# Fitting a nanobody to a protein-glutamate methylesterase

A glutamate sits in a surface loop of our target, offering its negative charge to an approaching binder. The protein is a protein-glutamate methylesterase from Thermoanaerobacteraceae, possibly just one domain, and our binder is a nanobody. Every structure and every effect on binding here is inferred by computation, not observed.

The target sequence: MKNKCIVLIGSSTGGPRALEYLLSSLPENIGVPFIVVQHMPQKFTSLMAERLDIKCKIKVKEAEDGEVVRSDVAYITPGDKHLLLVKEGDEVKIKLLEQFDSIYKPSIDATFISASKLDSCIIAVILTGMGSDGSKGIRFLKEKKAFIISQDVESSIAKGMPYSAIKTGLVDKILPLDKIPQEIIEKVREFYGNQSIY

The starting nanobody: DVQLVESGGGVVQPGGSLRLSCVASGYTFKDFSMGWYRQAPGKEREKVAHINTAGFAKYADSAKGRFTISRDESKNTVYLQMNSLRPEDTAAYYCRAERGLGALDYWGQGTLVTVSS

Numbering runs sequentially along each chain, without an antibody scheme. That glutamate is the target's Glu28, and the binder's Lys47, His50 and Glu98 gather around it. The binder's CDR2 lies against target Lys59, Arg70 and Val73, while CDR3 meets target Asn29, Ile30 and the helical Val188. Each round makes replacements in the incumbent, our best design so far.

## 1. D31Q + T53Q

With D31Q + T53Q, the nanobody is expected to be a much weaker binder. Its Asp31, in CDR1, has no lasting contact, and Thr53, in CDR2, only brushes target Ser71. The variant cannot be placed reliably, and such slender contacts do not explain why.

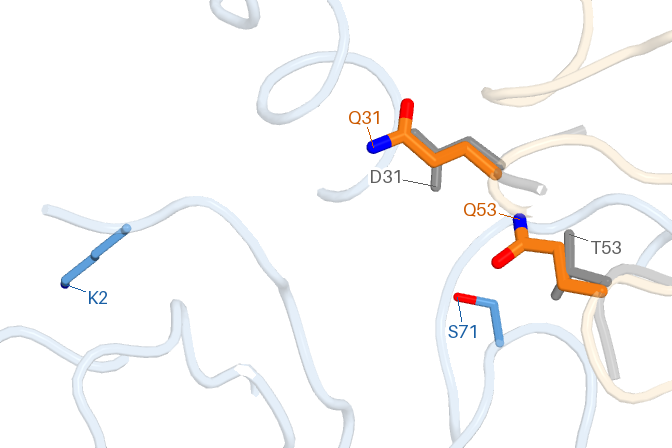
T53Q and D31Q near target Lys2 and Ser71, with old side chains gray, new ones orange and target residues blue. Dashes in these pictures mark polar contacts in a single prediction; some don't hold up in repeat predictions, and the text doesn't count them.

## 2. E98R + L101V

The CDR3 pair E98R + L101V is superior by the score and becomes the incumbent. Binder Glu98 hydrogen-bonds to target Asn29 but puts a like charge beside Glu28; arginine removes that conflict while only grazing Asn29. Binder Val101 keeps leucine's packing on target Ile30 and Val188, and its backbone now bonds to Ile30 as well as Asn29. Either change could help, although binder Lys58 loses its salt bridge to target Asp53.

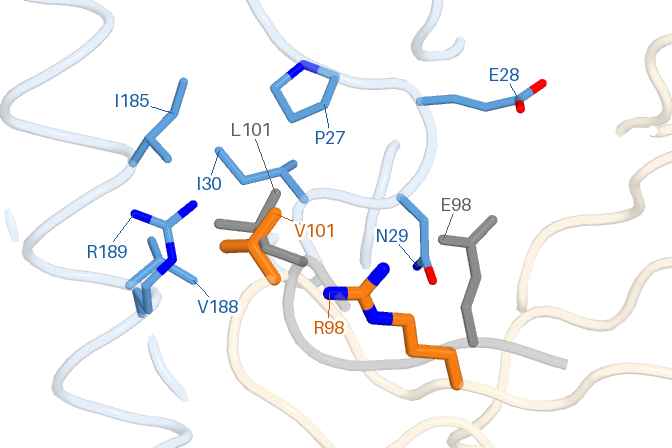
L101V and E98R with target Glu28, Asn29, Ile30 and Val188.

## 3. Y27F + F56Y

Y27F + F56Y is expected to be a stronger binder, and both replacements carry forward. Binder position 27 stays off the target. In CDR2, Tyr56 covers target Lys59 and Val73, where the incumbent's phenylalanine reaches only Lys59. A ring suits these greasy side-chain surfaces, but the starting phenylalanine touched both too, so we cannot credit the hydroxyl.

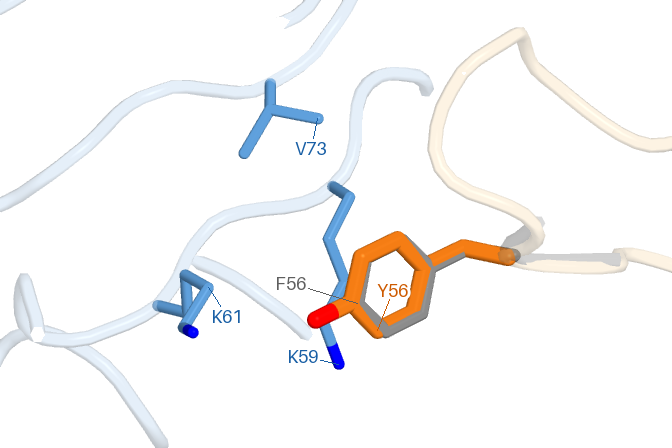
F56Y beside target Lys59, Lys61 and Val73.

## 4. Y56Q + G100R

By the score, Y56Q + G100R is far inferior. The binder gives up the ring on target Lys59 and Val73, and adds a long side chain where its Gly100 makes a backbone hydrogen bond to target Asn29. No dependable pose emerges; lost packing and crowding are both plausible causes.

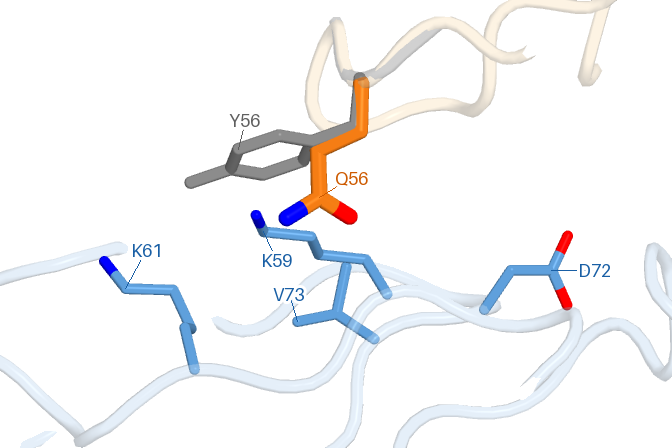
Y56Q, laid onto the earlier design's pose, with target Lys59, Lys61, Asp72 and Val73.

## 5. R98G + G100S

R98G + G100S comes out about level, so the incumbent stays. Binder position 98 loses the hydrogen bond and packing it now makes with target Asn29, and Ser100 trades glycine's bond to Asn29 for contact with target Tyr192. Elsewhere, binder Tyr37 bonds to target Glu28 and binder Lys58 regains target Asp53. Gains may simply offset losses.

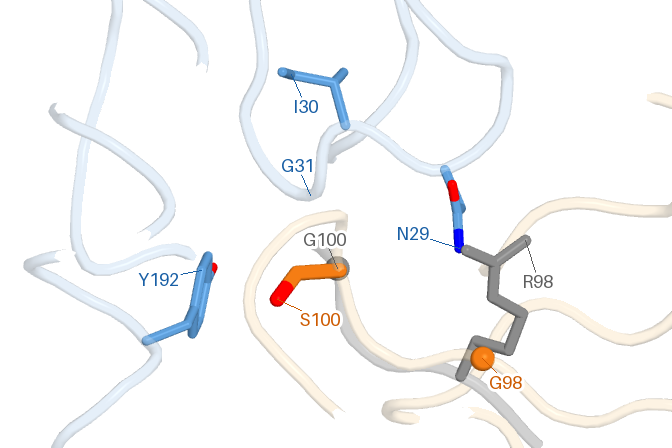
G100S and R98G near target Asn29, Ile30, Gly31 and Tyr192.

## 6. A54G + Y56M

We expect a far weaker binder from A54G + Y56M. In CDR2, glycine removes the methyl group resting on target Arg70, and flexible methionine replaces the ring over target Lys59 and Val73. The variant has no trustworthy placement, perhaps because two neighbouring supports change at once.

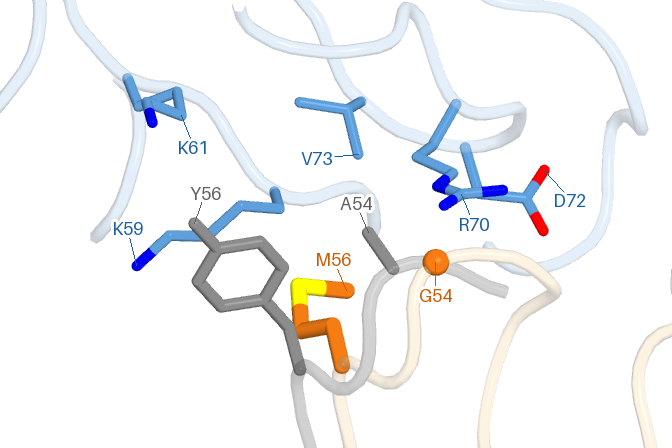
Y56M and A54G with target Lys59, Arg70 and Val73.

## 7. T53S + K58N + G100T + A103V

The combination T53S + K58N + G100T + A103V is markedly inferior by the score. In the incumbent, binder Thr53 and Lys58 bond to the target backbone at Ser71 and Cys56, binder Gly100 bonds to target Asn29, and binder Ala103 rests on target Tyr192. With all four altered, the pose is uncertain and no culprit stands out.

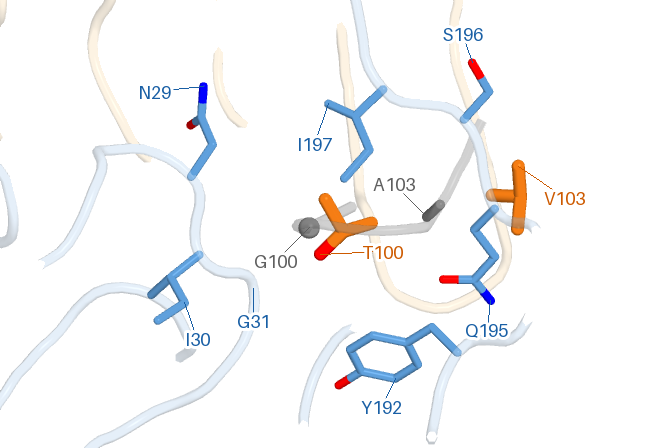
G100T and A103V near target Asn29, Gly31 and Tyr192.

## 8. S33D + R98L + G100P + G102S

S33D + R98L + G100P + G102S is expected to be a much weaker binder. The nanobody docks differently: its Asp33 pairs with target Lys55, and its Leu98 lies on target Arg51 and Ile54, while Pro100 and Ser102 hardly touch. Binder positions 33, 98 and 100 all previously bonded to target Asn29, and the new contacts apparently cannot replace that network.

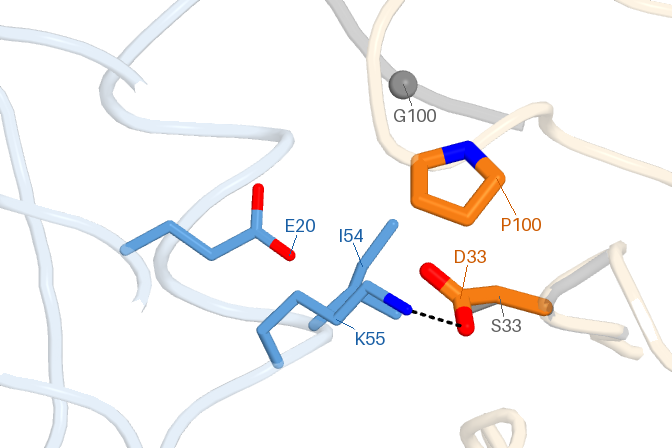
S33D and G100P, with the old binder laid onto the new pose, beside target Glu20, Ile54 and Lys55.

## 9. T53L + Y106L

The score rates T53L + Y106L superior, giving us a new incumbent. Binder Leu53 packs against target Ser71 instead of bonding to its backbone, and position 106 makes no lasting contact either way. The benefit may be indirect, since the binder's framework residues Tyr37 and Lys47 now engage target Glu28.

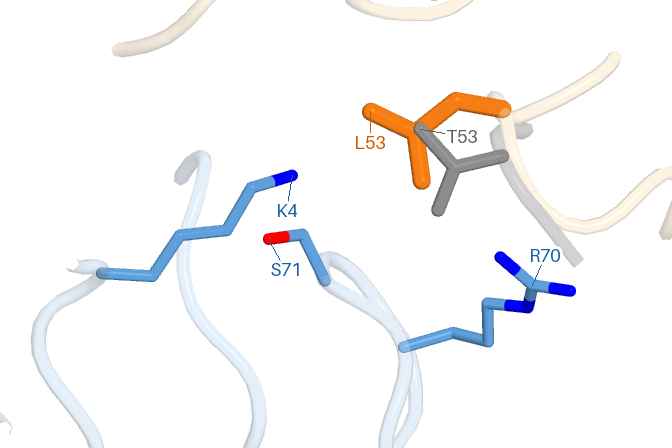
T53L near target Lys4, Arg70 and Ser71.

## 10. S33G + K58G

A far weaker binder is expected from S33G + K58G. Binder Ser33 only skims the target, but binder Lys58 bonds to the backbone of target Asp53, Cys56 and Ile58 and forms a salt bridge with Asp53. Glycine has no amine to offer that pocket, which probably explains why no convincing pose remains.

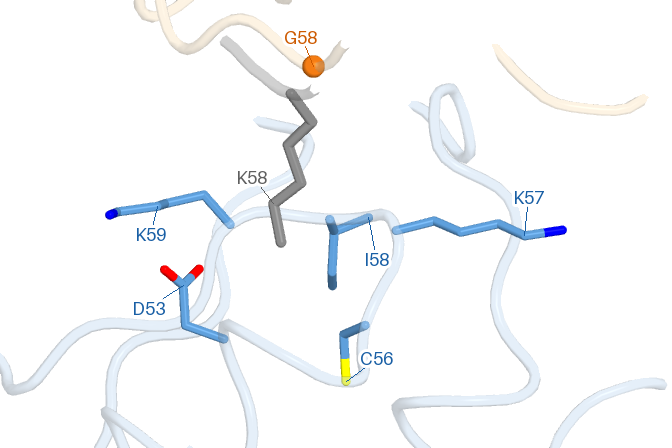
K58G with target Asp53, Cys56, Lys57 and Ile58.

## 11. V101T + G102E

V101T + G102E proves inferior by the score. Binder Val101 nestles among target Pro27, Ile30, Ile185, Val188 and Arg189. Threonine has a similar shape but makes only glancing contact and loses the backbone bond to target Asn29, suggesting that a hydroxyl suits this largely nonpolar hollow poorly. Binder Glu102, which merely brushes target Tyr192, may share the blame.

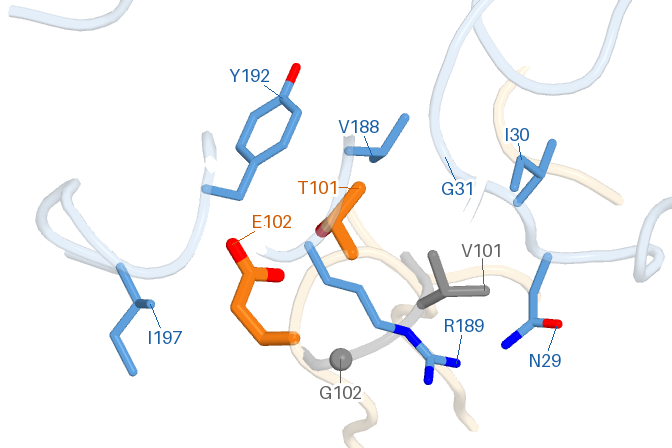
V101T and G102E among target Asn29, Ile30, Val188, Arg189 and Tyr192.

## 12. A54D + R99M

With A54D + R99M, we expect a much weaker binder. The binder's Ala54 rests on target Arg70, and its Arg99 lies against target Tyr192. Aspartate might seem a natural partner for Arg70, yet the variant finds no reliable pose. It may fit badly, or methionine may substitute poorly against the ring.

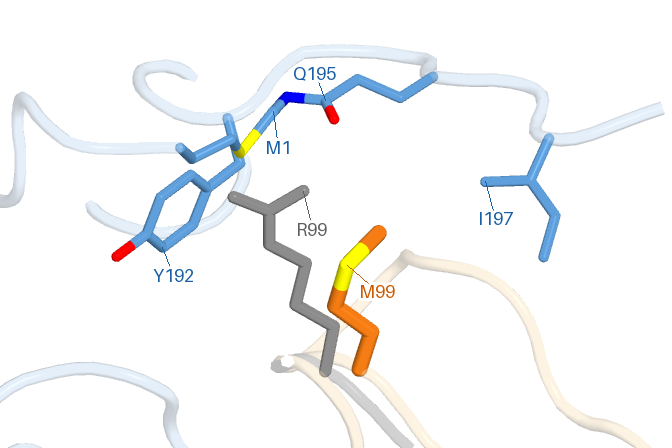
R99M near target Tyr192, Gln195 and Ile197.

## 13. R98W + G100E

R98W + G100E is expected to be a weaker binder. By now binder Arg98 forms a salt bridge with target Glu28 and a hydrogen bond with Asn29; tryptophan keeps only the packing. Binder Glu100 gains contact with target Gly31 and Tyr192. Binder Lys47 also lets go of Glu28, and although binder Arg96 steps in, the exchange seems unfavourable.

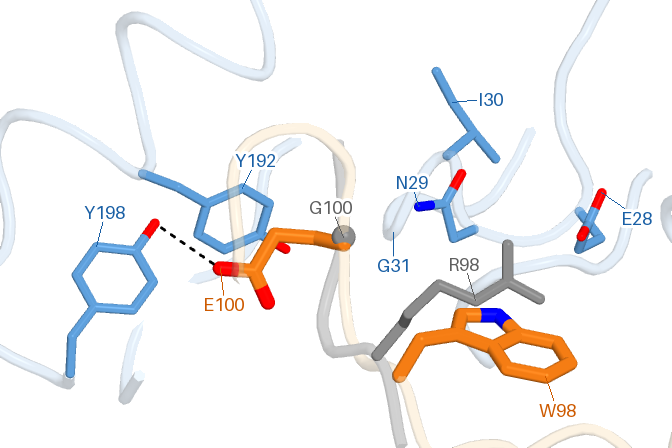
R98W and G100E with target Glu28, Asn29, Gly31 and Tyr192.

## 14. H50F + G102A

By the score, H50F + G102A is greatly inferior. Binder Phe50 packs on target Glu28 as histidine does, and binder Ala102 settles against target Arg189. However, binder Tyr37 loses its bond to Glu28 and binder Ala103 leaves target Tyr192. A nonpolar ring may suit the carboxylate poorly, but the contacts do not fully explain so large a drop.

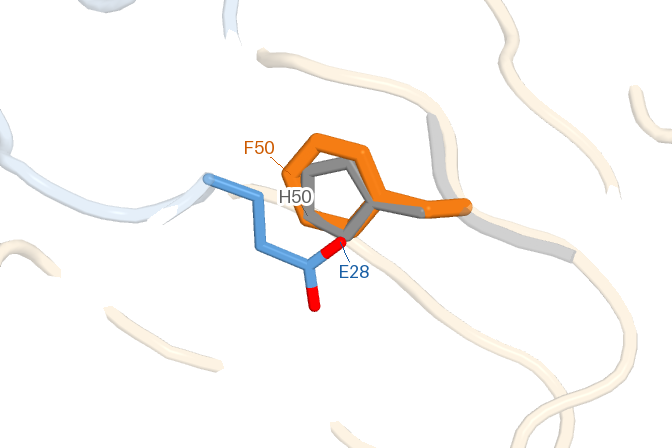
H50F beside target Glu28.

## 15. R98K + G100L

R98K + G100L yields what is expected to be a far weaker binder. The binder's Lys98 preserves the salt bridge to target Glu28, though not the bond to Asn29, while its Leu100 presses on target Asn29, Ile30 and Arg189. The pose shifts, and binder Tyr37 and Lys47 lose contacts with Glu28. Leucine may be acting as a wedge.

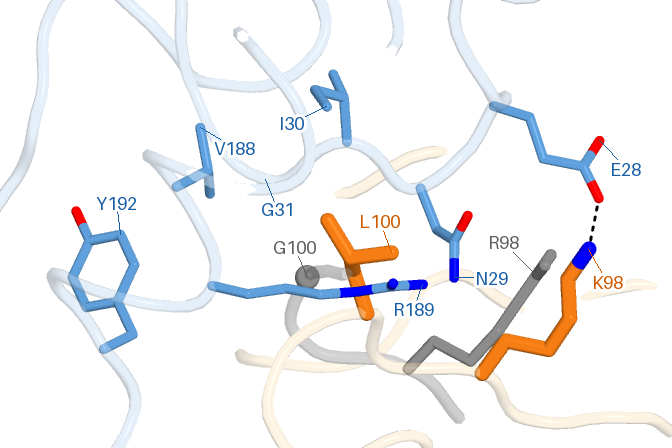
G100L and R98K with target Glu28, Asn29, Ile30 and Arg189.

## 16. D31L + N52F + L53V + Y56F

D31L + N52F + L53V + Y56F is expected to be a stronger binder and takes over as the incumbent. Binder Phe52 gives up asparagine's hydrogen bond to the target's Asp72 backbone but spreads across target Ile58, Lys59 and Asp72. Binder Phe56 adds target Lys61 to Lys59 and Val73. Since the binder's Leu31 and Val53 make no lasting contact, the paired rings are the likeliest explanation.

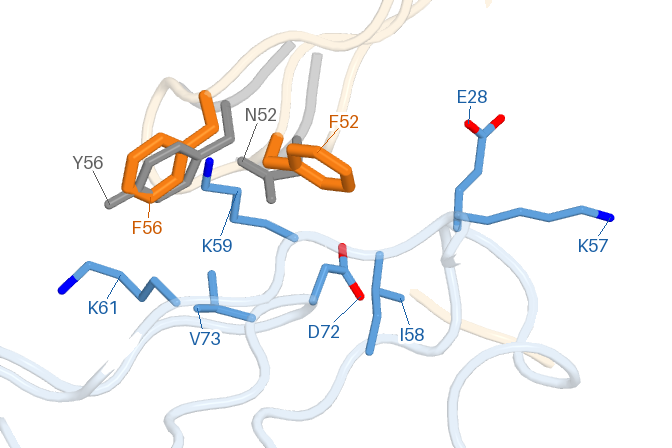
N52F and Y56F with target Ile58, Lys59, Lys61, Asp72 and Val73.

## 17. G26K + F56I

The score finds G26K + F56I far inferior. In CDR1, binder Lys26 just grazes target Tyr198, where glycine has no steady contact. Binder Ile56 keeps target Lys59 but loses Lys61 and Val73, suggesting that hydrophobicity needs a ring's breadth here.

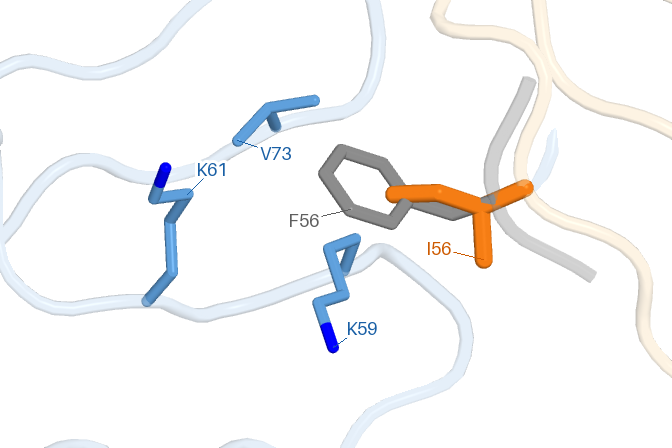
F56I beside target Lys59, Lys61 and Val73.

## 18. R98Y + G100K

From R98Y + G100K we expect a much weaker binder. Binder Tyr98 packs on target Asn29 but forfeits arginine's salt bridge to Glu28. Binder Lys100 fills in against target Ile30, Gly31 and Tyr192, while binder Val101 loses both backbone bonds to the target loop. The added bulk probably disturbs that close pairing.

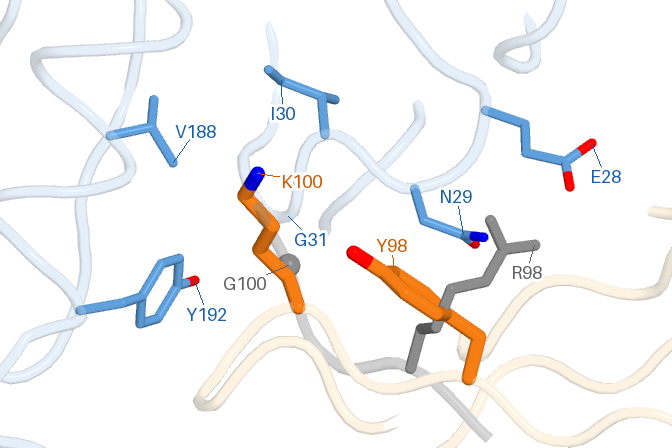
G100K and R98Y with target Glu28, Asn29, Ile30, Gly31 and Tyr192.

## What this target wants

The best design comes from round 16 and differs from the start by Y27F + D31L + N52F + T53V + E98R + L101V + Y106L. It is expected to be a far stronger binder, and its interface is modelled with confidence.

The final nanobody: DVQLVESGGGVVQPGGSLRLSCVASGFTFKLFSMGWYRQAPGKEREKVAHIFVAGFAKYADSAKGRFTISRDESKNTVYLQMNSLRPEDTAAYYCRARRGVGALDLWGQGTLVTVSS

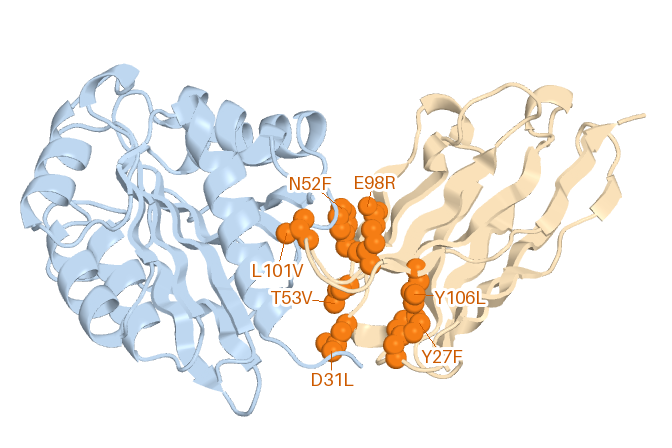
The final complex, with the target pale blue, the binder pale orange and side chains that differ from the start as orange spheres.

No replacement is tested alone, so these lessons rest on patterns. Around target Glu28, the predictions favor polar and positive binder side chains: Tyr37, Lys47, His50 and Arg98, although one variant with glycine at 98 holds level. In CDR2, they favor aromatic rings at 52 and 56 over target Lys59 and its neighbours, a small alanine at 54 against target Arg70, and Lys58 reaching into the backbone pocket beside target Asp53.

In CDR3, they favor nonpolar Val101 against target Ile30 and Val188, with its backbone paired to the target loop, and binder Arg99 and Ala103 against target Tyr192. They disfavor an acid at binder position 98, non-aromatic residues at 56, losing Lys58, and a polar residue at 101. Binder positions 100 and 102 appear best left as glycine, since every variant that enlarges either is predicted to fare worse, apart from the one with serine at 100.